The surface this binder covers is a patch of helices and loops, rich in charged and polar side chains, on a host cell attachment protein from Alphaproteobacteria. The binder is a 93-residue minibinder with two helices. Every structure and outcome here comes from a computational model, and none has been tested experimentally.

Target sequence: MNLPQNTVVAVADGEKLSLFRNDGDAATVNLTALPDPAIDSSKISSGARHSRSSANPDDSQQDEDGFGAGVTDMLNKQVLEGKIKSLVIIAAPRTLGEMRKGYHKSLSEVLIGELDKDLTGHSVQDIEKALAVA

Starting binder: HEEEDRLDEEEIEELEDLEKEILDALEDLFLPPIYRVRREIAEAEETDPEEAEELEELLEAILEFYMDIVYFIRSIFNYEIRRIERRIRRRHQ

The predicted pose of the binder on its target:
């Protein structure tokens, strides 16, 4: 995967988020960790979208889906603020599915890649390697 | 049940279309001032850092208000759509 300089990489699952920025360039990726923002999952979970064929999720799945929606809300805000100009999302498959439901149009315009892998807790080197192979 | 399900599914689609129209209208209302304030921040950052900070606070306030409205609208439509889905489920119990 080609990562321009200053691309933000969000790595999430149903409970955790890590943010990185590529301080290198596309030829030499060098991810630097960013401070973790506060995620408000309670506000988004009450408005969670469901398909016409979906089943009722249980409470633990609603909590994880709410976290994914909260991460998306935070990313939407940073894109709208102009703080993110290029974005990659790496998330466990269910978390990524929930995040996609809430993408603002502006986020979609800067999203350059998605990986449906749970790499939370992995080293920066593991994340860089996963991006190089994608 | 098949005709009743079809009518209910059509009602859900109509709600989804209306929600999209409302959210699109909110974008038209809020994105221009958001982009204007962002441009003003960029212009002020090196010459007047205090003005840039004040404009960043204004941008934050505008974004919070906009995103709260979006959340509220989505919550109303989700409530109505879930009500129809419960009706479909009860019909098949």
């Amino acid at each position: 995967m080609n990562l321009p300089q200053n691309t933000v990489v969000a790595v999430a699952d149903g409970e955790k988020l890590s943010l990185f920025r590529n301080d290198g360039d596309a030829a030499t990726v060098n991810l630097t960790a960013l401070p973790d923002p506060a995620i408000d999952s309670s506000k988004i979970s009450s408005g969670a979208r469901h398909s016409r064929s979906s089943a009722n999720p249980d409470d633990s799945q609603q909590d994880e889906d709410g976290f994914g929606a909260g991460v998306t809300d935070m990313l939407n805000k940073q894109v709208l603020e102009g703080k993110i100009k290029s974005l990659v999302i790496i998330a466990a498959p269910r978390t990524l599915g929930e995040m996609r439901k809430g993408y603002h149009k502006s986020l979609s315009e800067v999203l350059i890649g998605e990986l449906d892998k749970d790499l939370t807790g992995h080293s920066v080197q593991d994340i860089e390697k996963a991006l190089a192979v994608a | 049940h098949e005709e009743e399900d079809r009518l209910d599914e059509e009602e859900i689609e109509e709600l989804e279309d209306l929600e999209k129209e409302i959210l699109d209208a909110l974008e038209d209302l809020f994105l221009p001032p958001i982009y204007r304030v962002r441009r003003e921040i960029a212009e002020a950052e090196e010459t007047d850092p205090e003005e840039a900070e004040e404009l960043e606070e204004l941008l934050e306030a505008i974004l919070e208000f906009y995103m709260d409205i979006v959340y509220f609208i989505r919550s109303i439509f989700n409530y109505e759509i879930r009500r129809i889905e419960r009706r479909i489920r009860r019909r098949h119990q």

Each mutant carries two swaps in the binder and is compared with the parent, the best design so far.

Y71I + E64W is predicted to be damaging. On helix 2, Tyr71 lies against the target's Ile44, whereas the shorter isoleucine meets Asp73 instead. The new Trp64 rests on the target's Lys77, which the glutamate only grazed. Trading a nonpolar partner for an acidic one may suit isoleucine poorly, though either swap could be responsible.

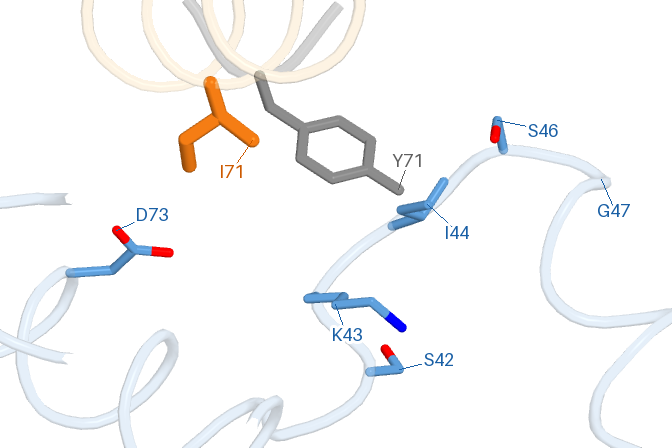
Y71I near the target's Lys43, Ile44 and Asp73, with the old side chain gray, the new one orange and target residues blue. Each close-up shows one of several predicted models, with close polar atoms joined by dashes; the text goes by what most predictions agree on, which may be fewer bonds.

E9W + R38K is predicted to destabilize the complex severely. Both swaps are on helix 1, where Trp9 picks up a contact with the target's Arg52. Lys38 keeps the arginine's hydrogen bond to the backbone of target Leu80 but loses its packing against Glu81 and Gly82. Arginine's broad, flat tip probably covers this spot better than a lysine amine.

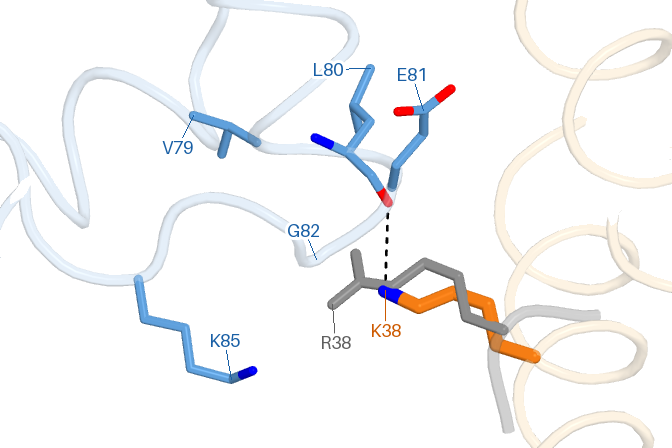
R38K beside the target's Leu80, Glu81 and Gly82.

E46R + N78D is predicted to be tolerated, with no clear gain, so the parent stays. Binder position 46 has no lasting target contact with either charge. Asn78 only brushes the target's Ser46, Arg49 and His50, and aspartate lets go of them, apparently at little cost in this design.

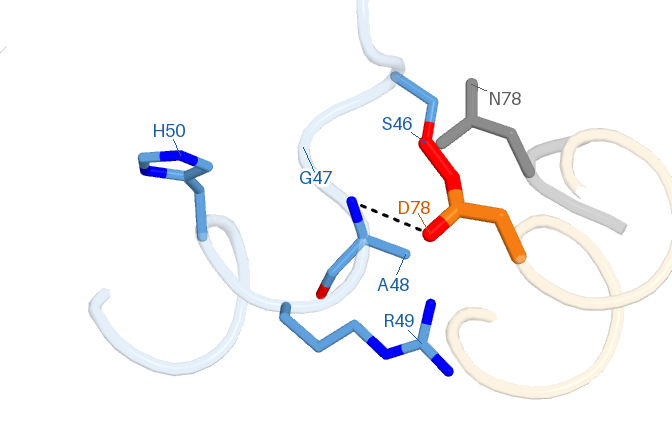
N78D by the target loop from Ser46 to His50.

For E16Y + D24K, the predicted effect is damaging. In the parent, Glu16 and Asp24 on helix 1 form salt bridges with the target's Arg52 and Lys105, respectively. Neither replacement holds a contact, the binder shifts, and its Glu27 stops packing against Lys105. Removing acids that face basic residues is a likely cause.

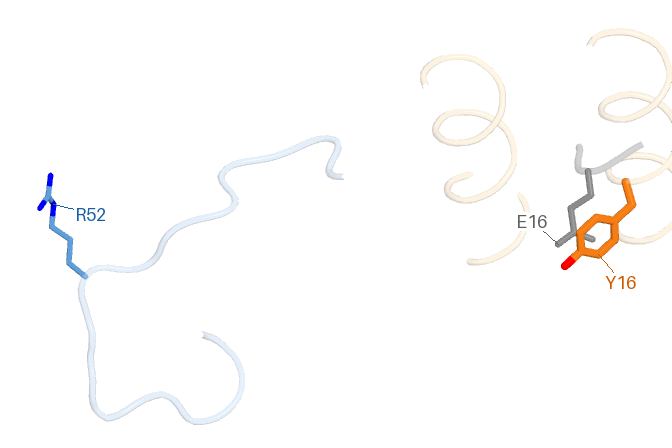
E16Y opposite the target's Arg52.

L63M + E85I is predicted to be very damaging. The parent's Leu63, on helix 2, sits against the target's Leu80 and Glu81, while its Glu85 just reaches Ser51 and Arg52. The mutant has no reliable placement on the target, so its contacts cannot be read. Flexible methionine may fill the space less well than branched leucine.

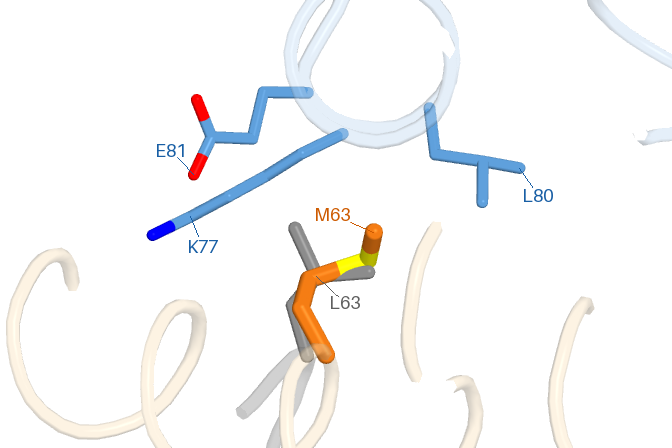
L63M among the target's Lys77, Leu80 and Glu81.

With E19Q + L63K, the complex is predicted to be strongly destabilized. Again the model cannot place the binder with confidence. The parent's Glu19 has no steady partner, so suspicion falls on position 63, where lysine would bring a charge next to the target's nonpolar Leu80. Both mutants that replace Leu63 suggest a need for leucine, although neither changes it alone.

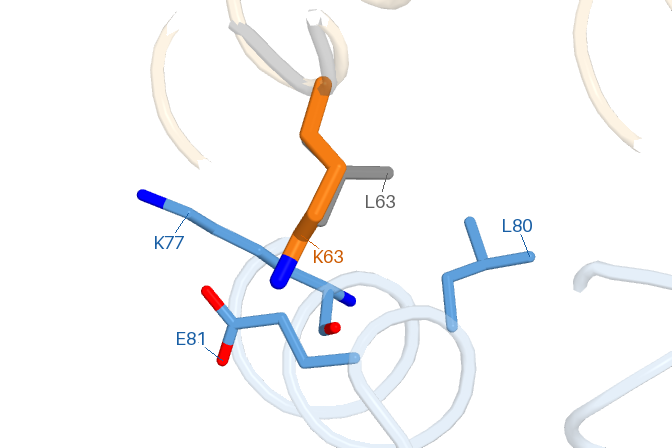
L63K overlaid on the parent's pose, near the target's Lys77, Leu80 and Glu81.

E27N + Y66F is predicted to be highly damaging. Glu27 on helix 1 packs and pairs its charge with the target's Lys105, whereas neutral Asn27 hydrogen bonds to His104. Phe66 gives up the tyrosine's hydrogen bond to His104 and leans on that residue and Leu80. The binder moves and its Asp24 also loses Lys105, so a disturbed grip by helix 1 may explain the result.

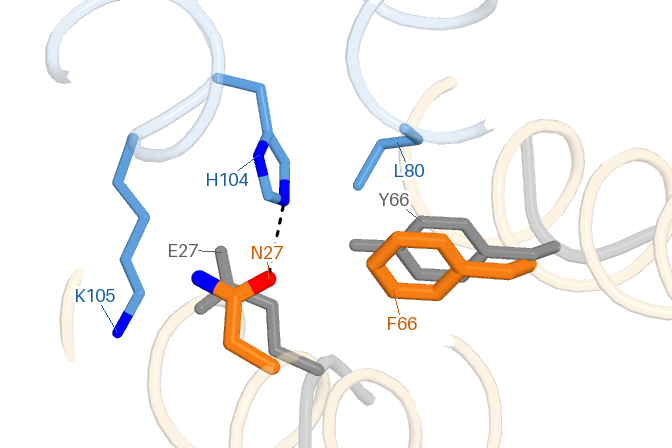
E27N and Y66F around the target's Leu80, His104 and Lys105.

E9D + L59M leaves the predicted stability about unchanged and is not kept. Binder position 9 stays free of steady contacts, and Met59 has a looser hold on the target's Glu81 than leucine did. The binder's Glu60 loses both its salt bridge with Lys77 and its unfavorable closeness to Glu81, changes that may offset each other.

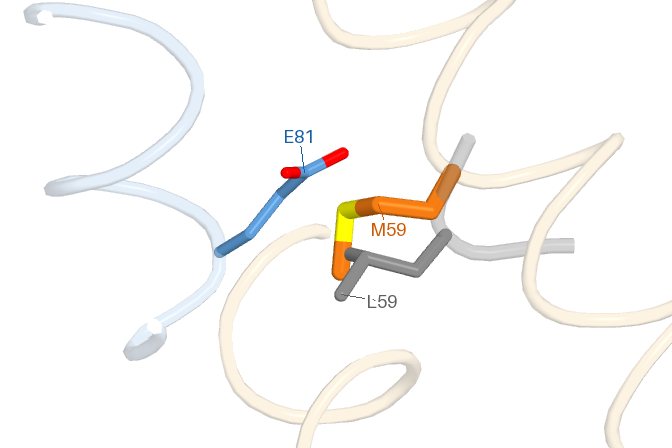
L59M next to the target's Glu81.

L23I + E60D is predicted to be advantageous and becomes the parent. Neither leucine nor isoleucine at binder position 23 holds a target contact here. The shorter Asp60 still pairs with the target's Lys77 and still lies near Glu81. Elsewhere, the binder's Lys20 moves away from the like-charged Lys105, but Asp24 loses its salt bridge there. These contacts do not clearly explain the gain.

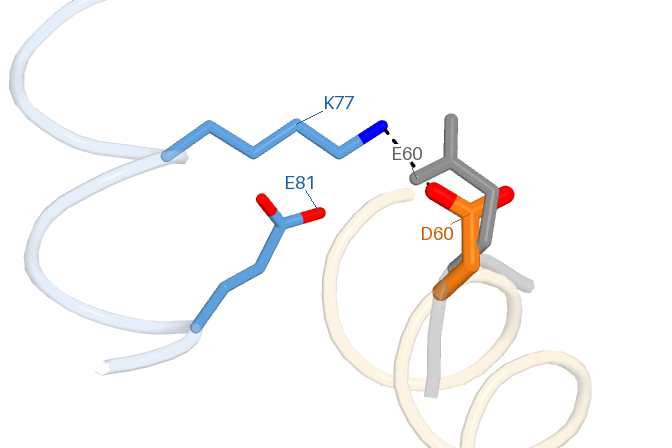
E60D with the target's Lys77 and Glu81.

Y66F + R82N is predicted to stabilize the complex, and both swaps carry forward. Phe66 again trades a hydrogen bond to the target's His104 for packing on both Leu80 and His104. Asn82 skims the target's Ala48, Arg49 and His50, where the parent's arginine has no steady contact. The binder's Glu27 gains hydrogen bonds to Ser106, and Asp28 pairs with Lys105. Since phenylalanine works in this setting, the loss of Glu27 looks the likelier problem in E27N + Y66F, though the parents differ.

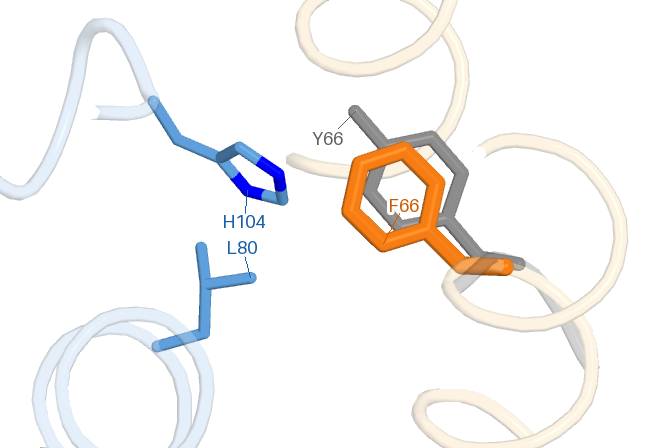
Y66F against the target's Leu80 and His104.

M67F + R74E is predicted to destabilize the complex greatly. On helix 2, Met67 touches the target's Asp73 and His104, while phenylalanine reaches Asn76, Lys77 and Leu80. Glu74 forms a salt bridge with the target's Arg49, which arginine only grazed. However, the binder's Asp60 and Glu64 lose their bridges to Lys77, and Asp68 loses Lys43. The new charge pair may pull the helix out of its preferred position.

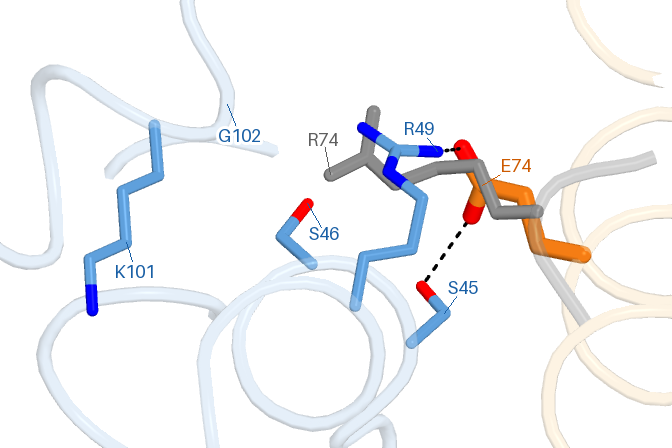
R74E near the target's Ser46, Arg49 and Gly102.

For E27A + R89M, the prediction is severely damaging. The parent's Glu27 packs on the target's Leu80 and Ser106, and hydrogen bonds to the Ser106 side chain and the backbone of Lys105 and Ser106. Arg89 scarcely reaches target Ser54. The mutant finds no dependable pose. As with asparagine earlier, losing glutamate's reach and charge is the more plausible cause.

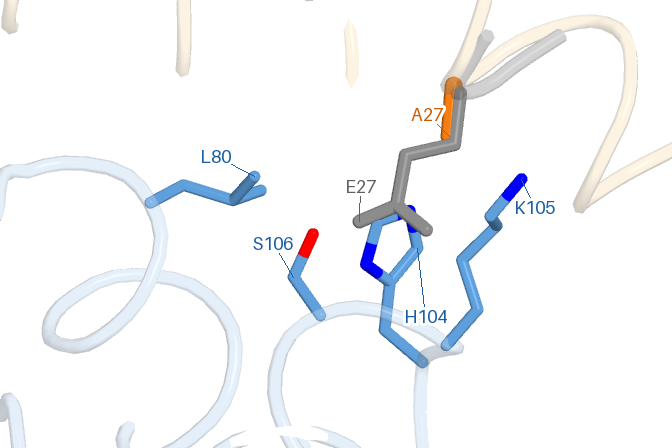
E27A facing the target's Leu80, His104, Lys105 and Ser106.

M67F + I69P is predicted to be advantageous, giving a new parent. Phe67 now spans the target's Asn76, Lys77, Leu80 and His104, a broad surface suited to an aromatic ring. Position 69 has no steady target contact before or after, though proline could bend helix 2. On helix 1, Ile23 gains packing on His104, and Lys20 and Asp24 bond to the backbone of target Tyr103 and Lys105, respectively. Asp60 loses its bridge to Lys77. The contrast with M67F + R74E suggests that Glu74 hurts, that Pro69 helps, or both.

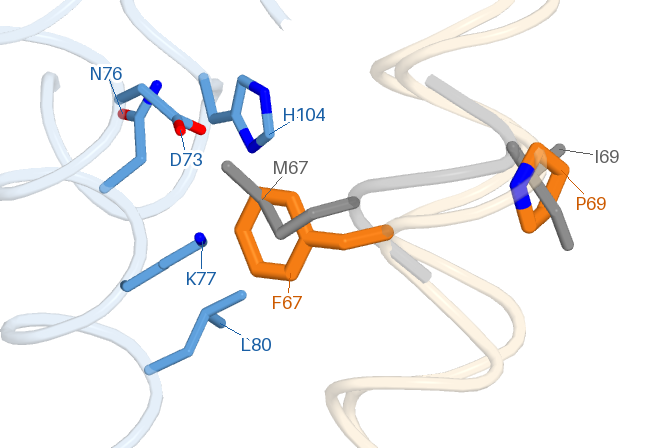
M67F and I69P, shown with the target's Asn76, Lys77, Leu80 and His104.

Y71W + H92S is predicted to be very damaging. In this parent, Tyr71 packs on the target's Lys43, Ile44 and Asp73 and hydrogen bonds to Asp73 and Lys77. Tryptophan keeps only Lys43, and Ser92 drops the histidine's contact with target Ser54. The binder's Arg38, Arg74 and Asn78 lose contacts too. Taken with Y71I, this suggests that tyrosine's size and hydroxyl fit the site best.

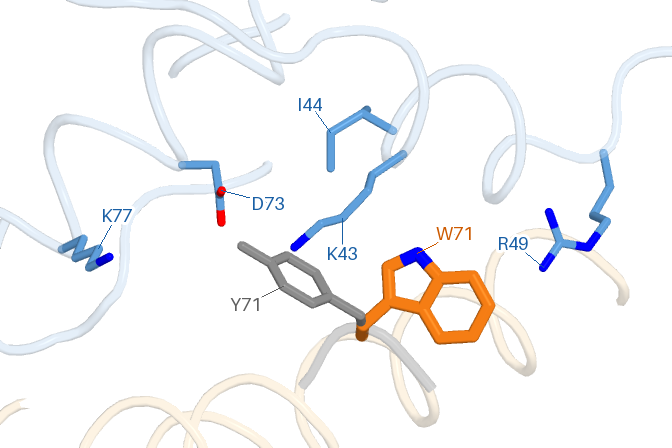
Y71W among the target's Lys43, Ile44, Asp73 and Lys77.

D24K + F66W is predicted to destabilize the complex sharply. The parent's Asp24 engages the target's Lys105, including its backbone, and Phe66 rests on Leu80 and His104. No trustworthy pose emerges for the mutant. Lys24 would face a like charge, as in E16Y + D24K, and tryptophan may be too bulky where tyrosine and phenylalanine fit.

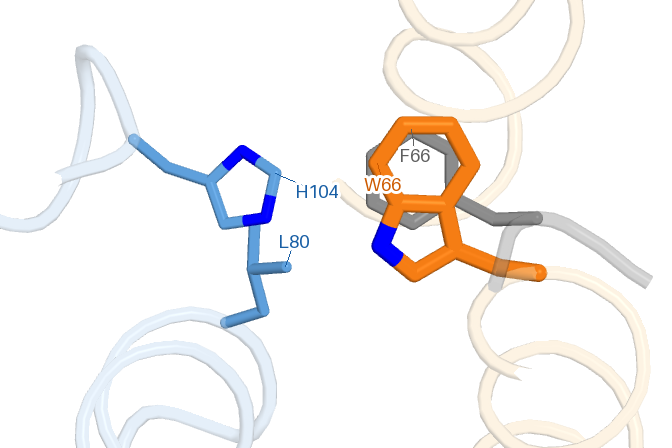
F66W beside the target's Leu80 and His104.

V70S + E85D is predicted to be tolerated but no better, and the parent stands. On helix 2, Ser70 loses valine's packing on the target's His104, and Asp85 withdraws from light contact with the loop from Arg49 to Arg52. The binder's Glu27 and Arg38 lose hydrogen bonds to His104 and Val79, respectively, while Asn78 gains packing on Arg49, perhaps in compensation.

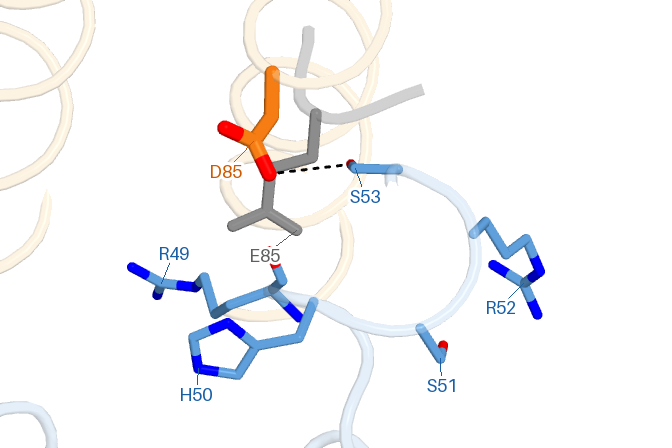
E85D along the target loop from Arg49 to Ser53.

The best design carries L23I + E60D + Y66F + M67F + I69P + R82N. It is predicted to be far better than the start, with a confidently modelled interface.

Final binder: HEEEDRLDEEEIEELEDLEKEIIDALEDLFLPPIYRVRREIAEAEETDPEEAEELEELLDAILEFFFDPVYFIRSIFNYEINRIERRIRRRHQ

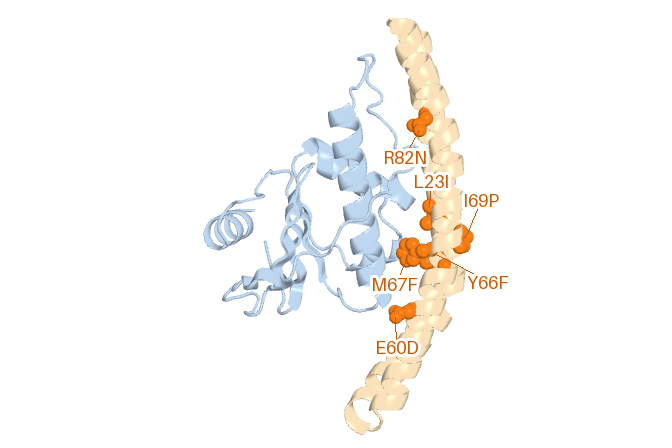
The whole final complex, with the target pale blue, the binder pale orange and side chains that differ from the start as orange spheres.

The predictions favor a nonpolar cluster around the target's Leu80 and His104, formed by the binder's Ile23, Leu63, Phe66 and Phe67. Polar anchors surround it: Glu27 at the target's His104, Lys105 and Ser106, Arg38 at the backbone of Val79 and Leu80, and Tyr71 between Ile44, Asp73 and Lys77. Acids at binder positions 16, 24 and 28 suit the target's Arg52 and Lys105, while Asn78 and Asn82 bond to the backbone of Ser46 and Gly47. Positions 46, 59 and 70 appear more forgiving.

Because all swaps come in pairs, these preferences are inferred. The predictions argue against replacing the binder's Leu63, Arg38 or Tyr71, shortening Glu27, or placing lysine at 24 or tryptophan at 66. They also caution against glutamate at 74, where a new salt bridge comes with the loss of existing ones.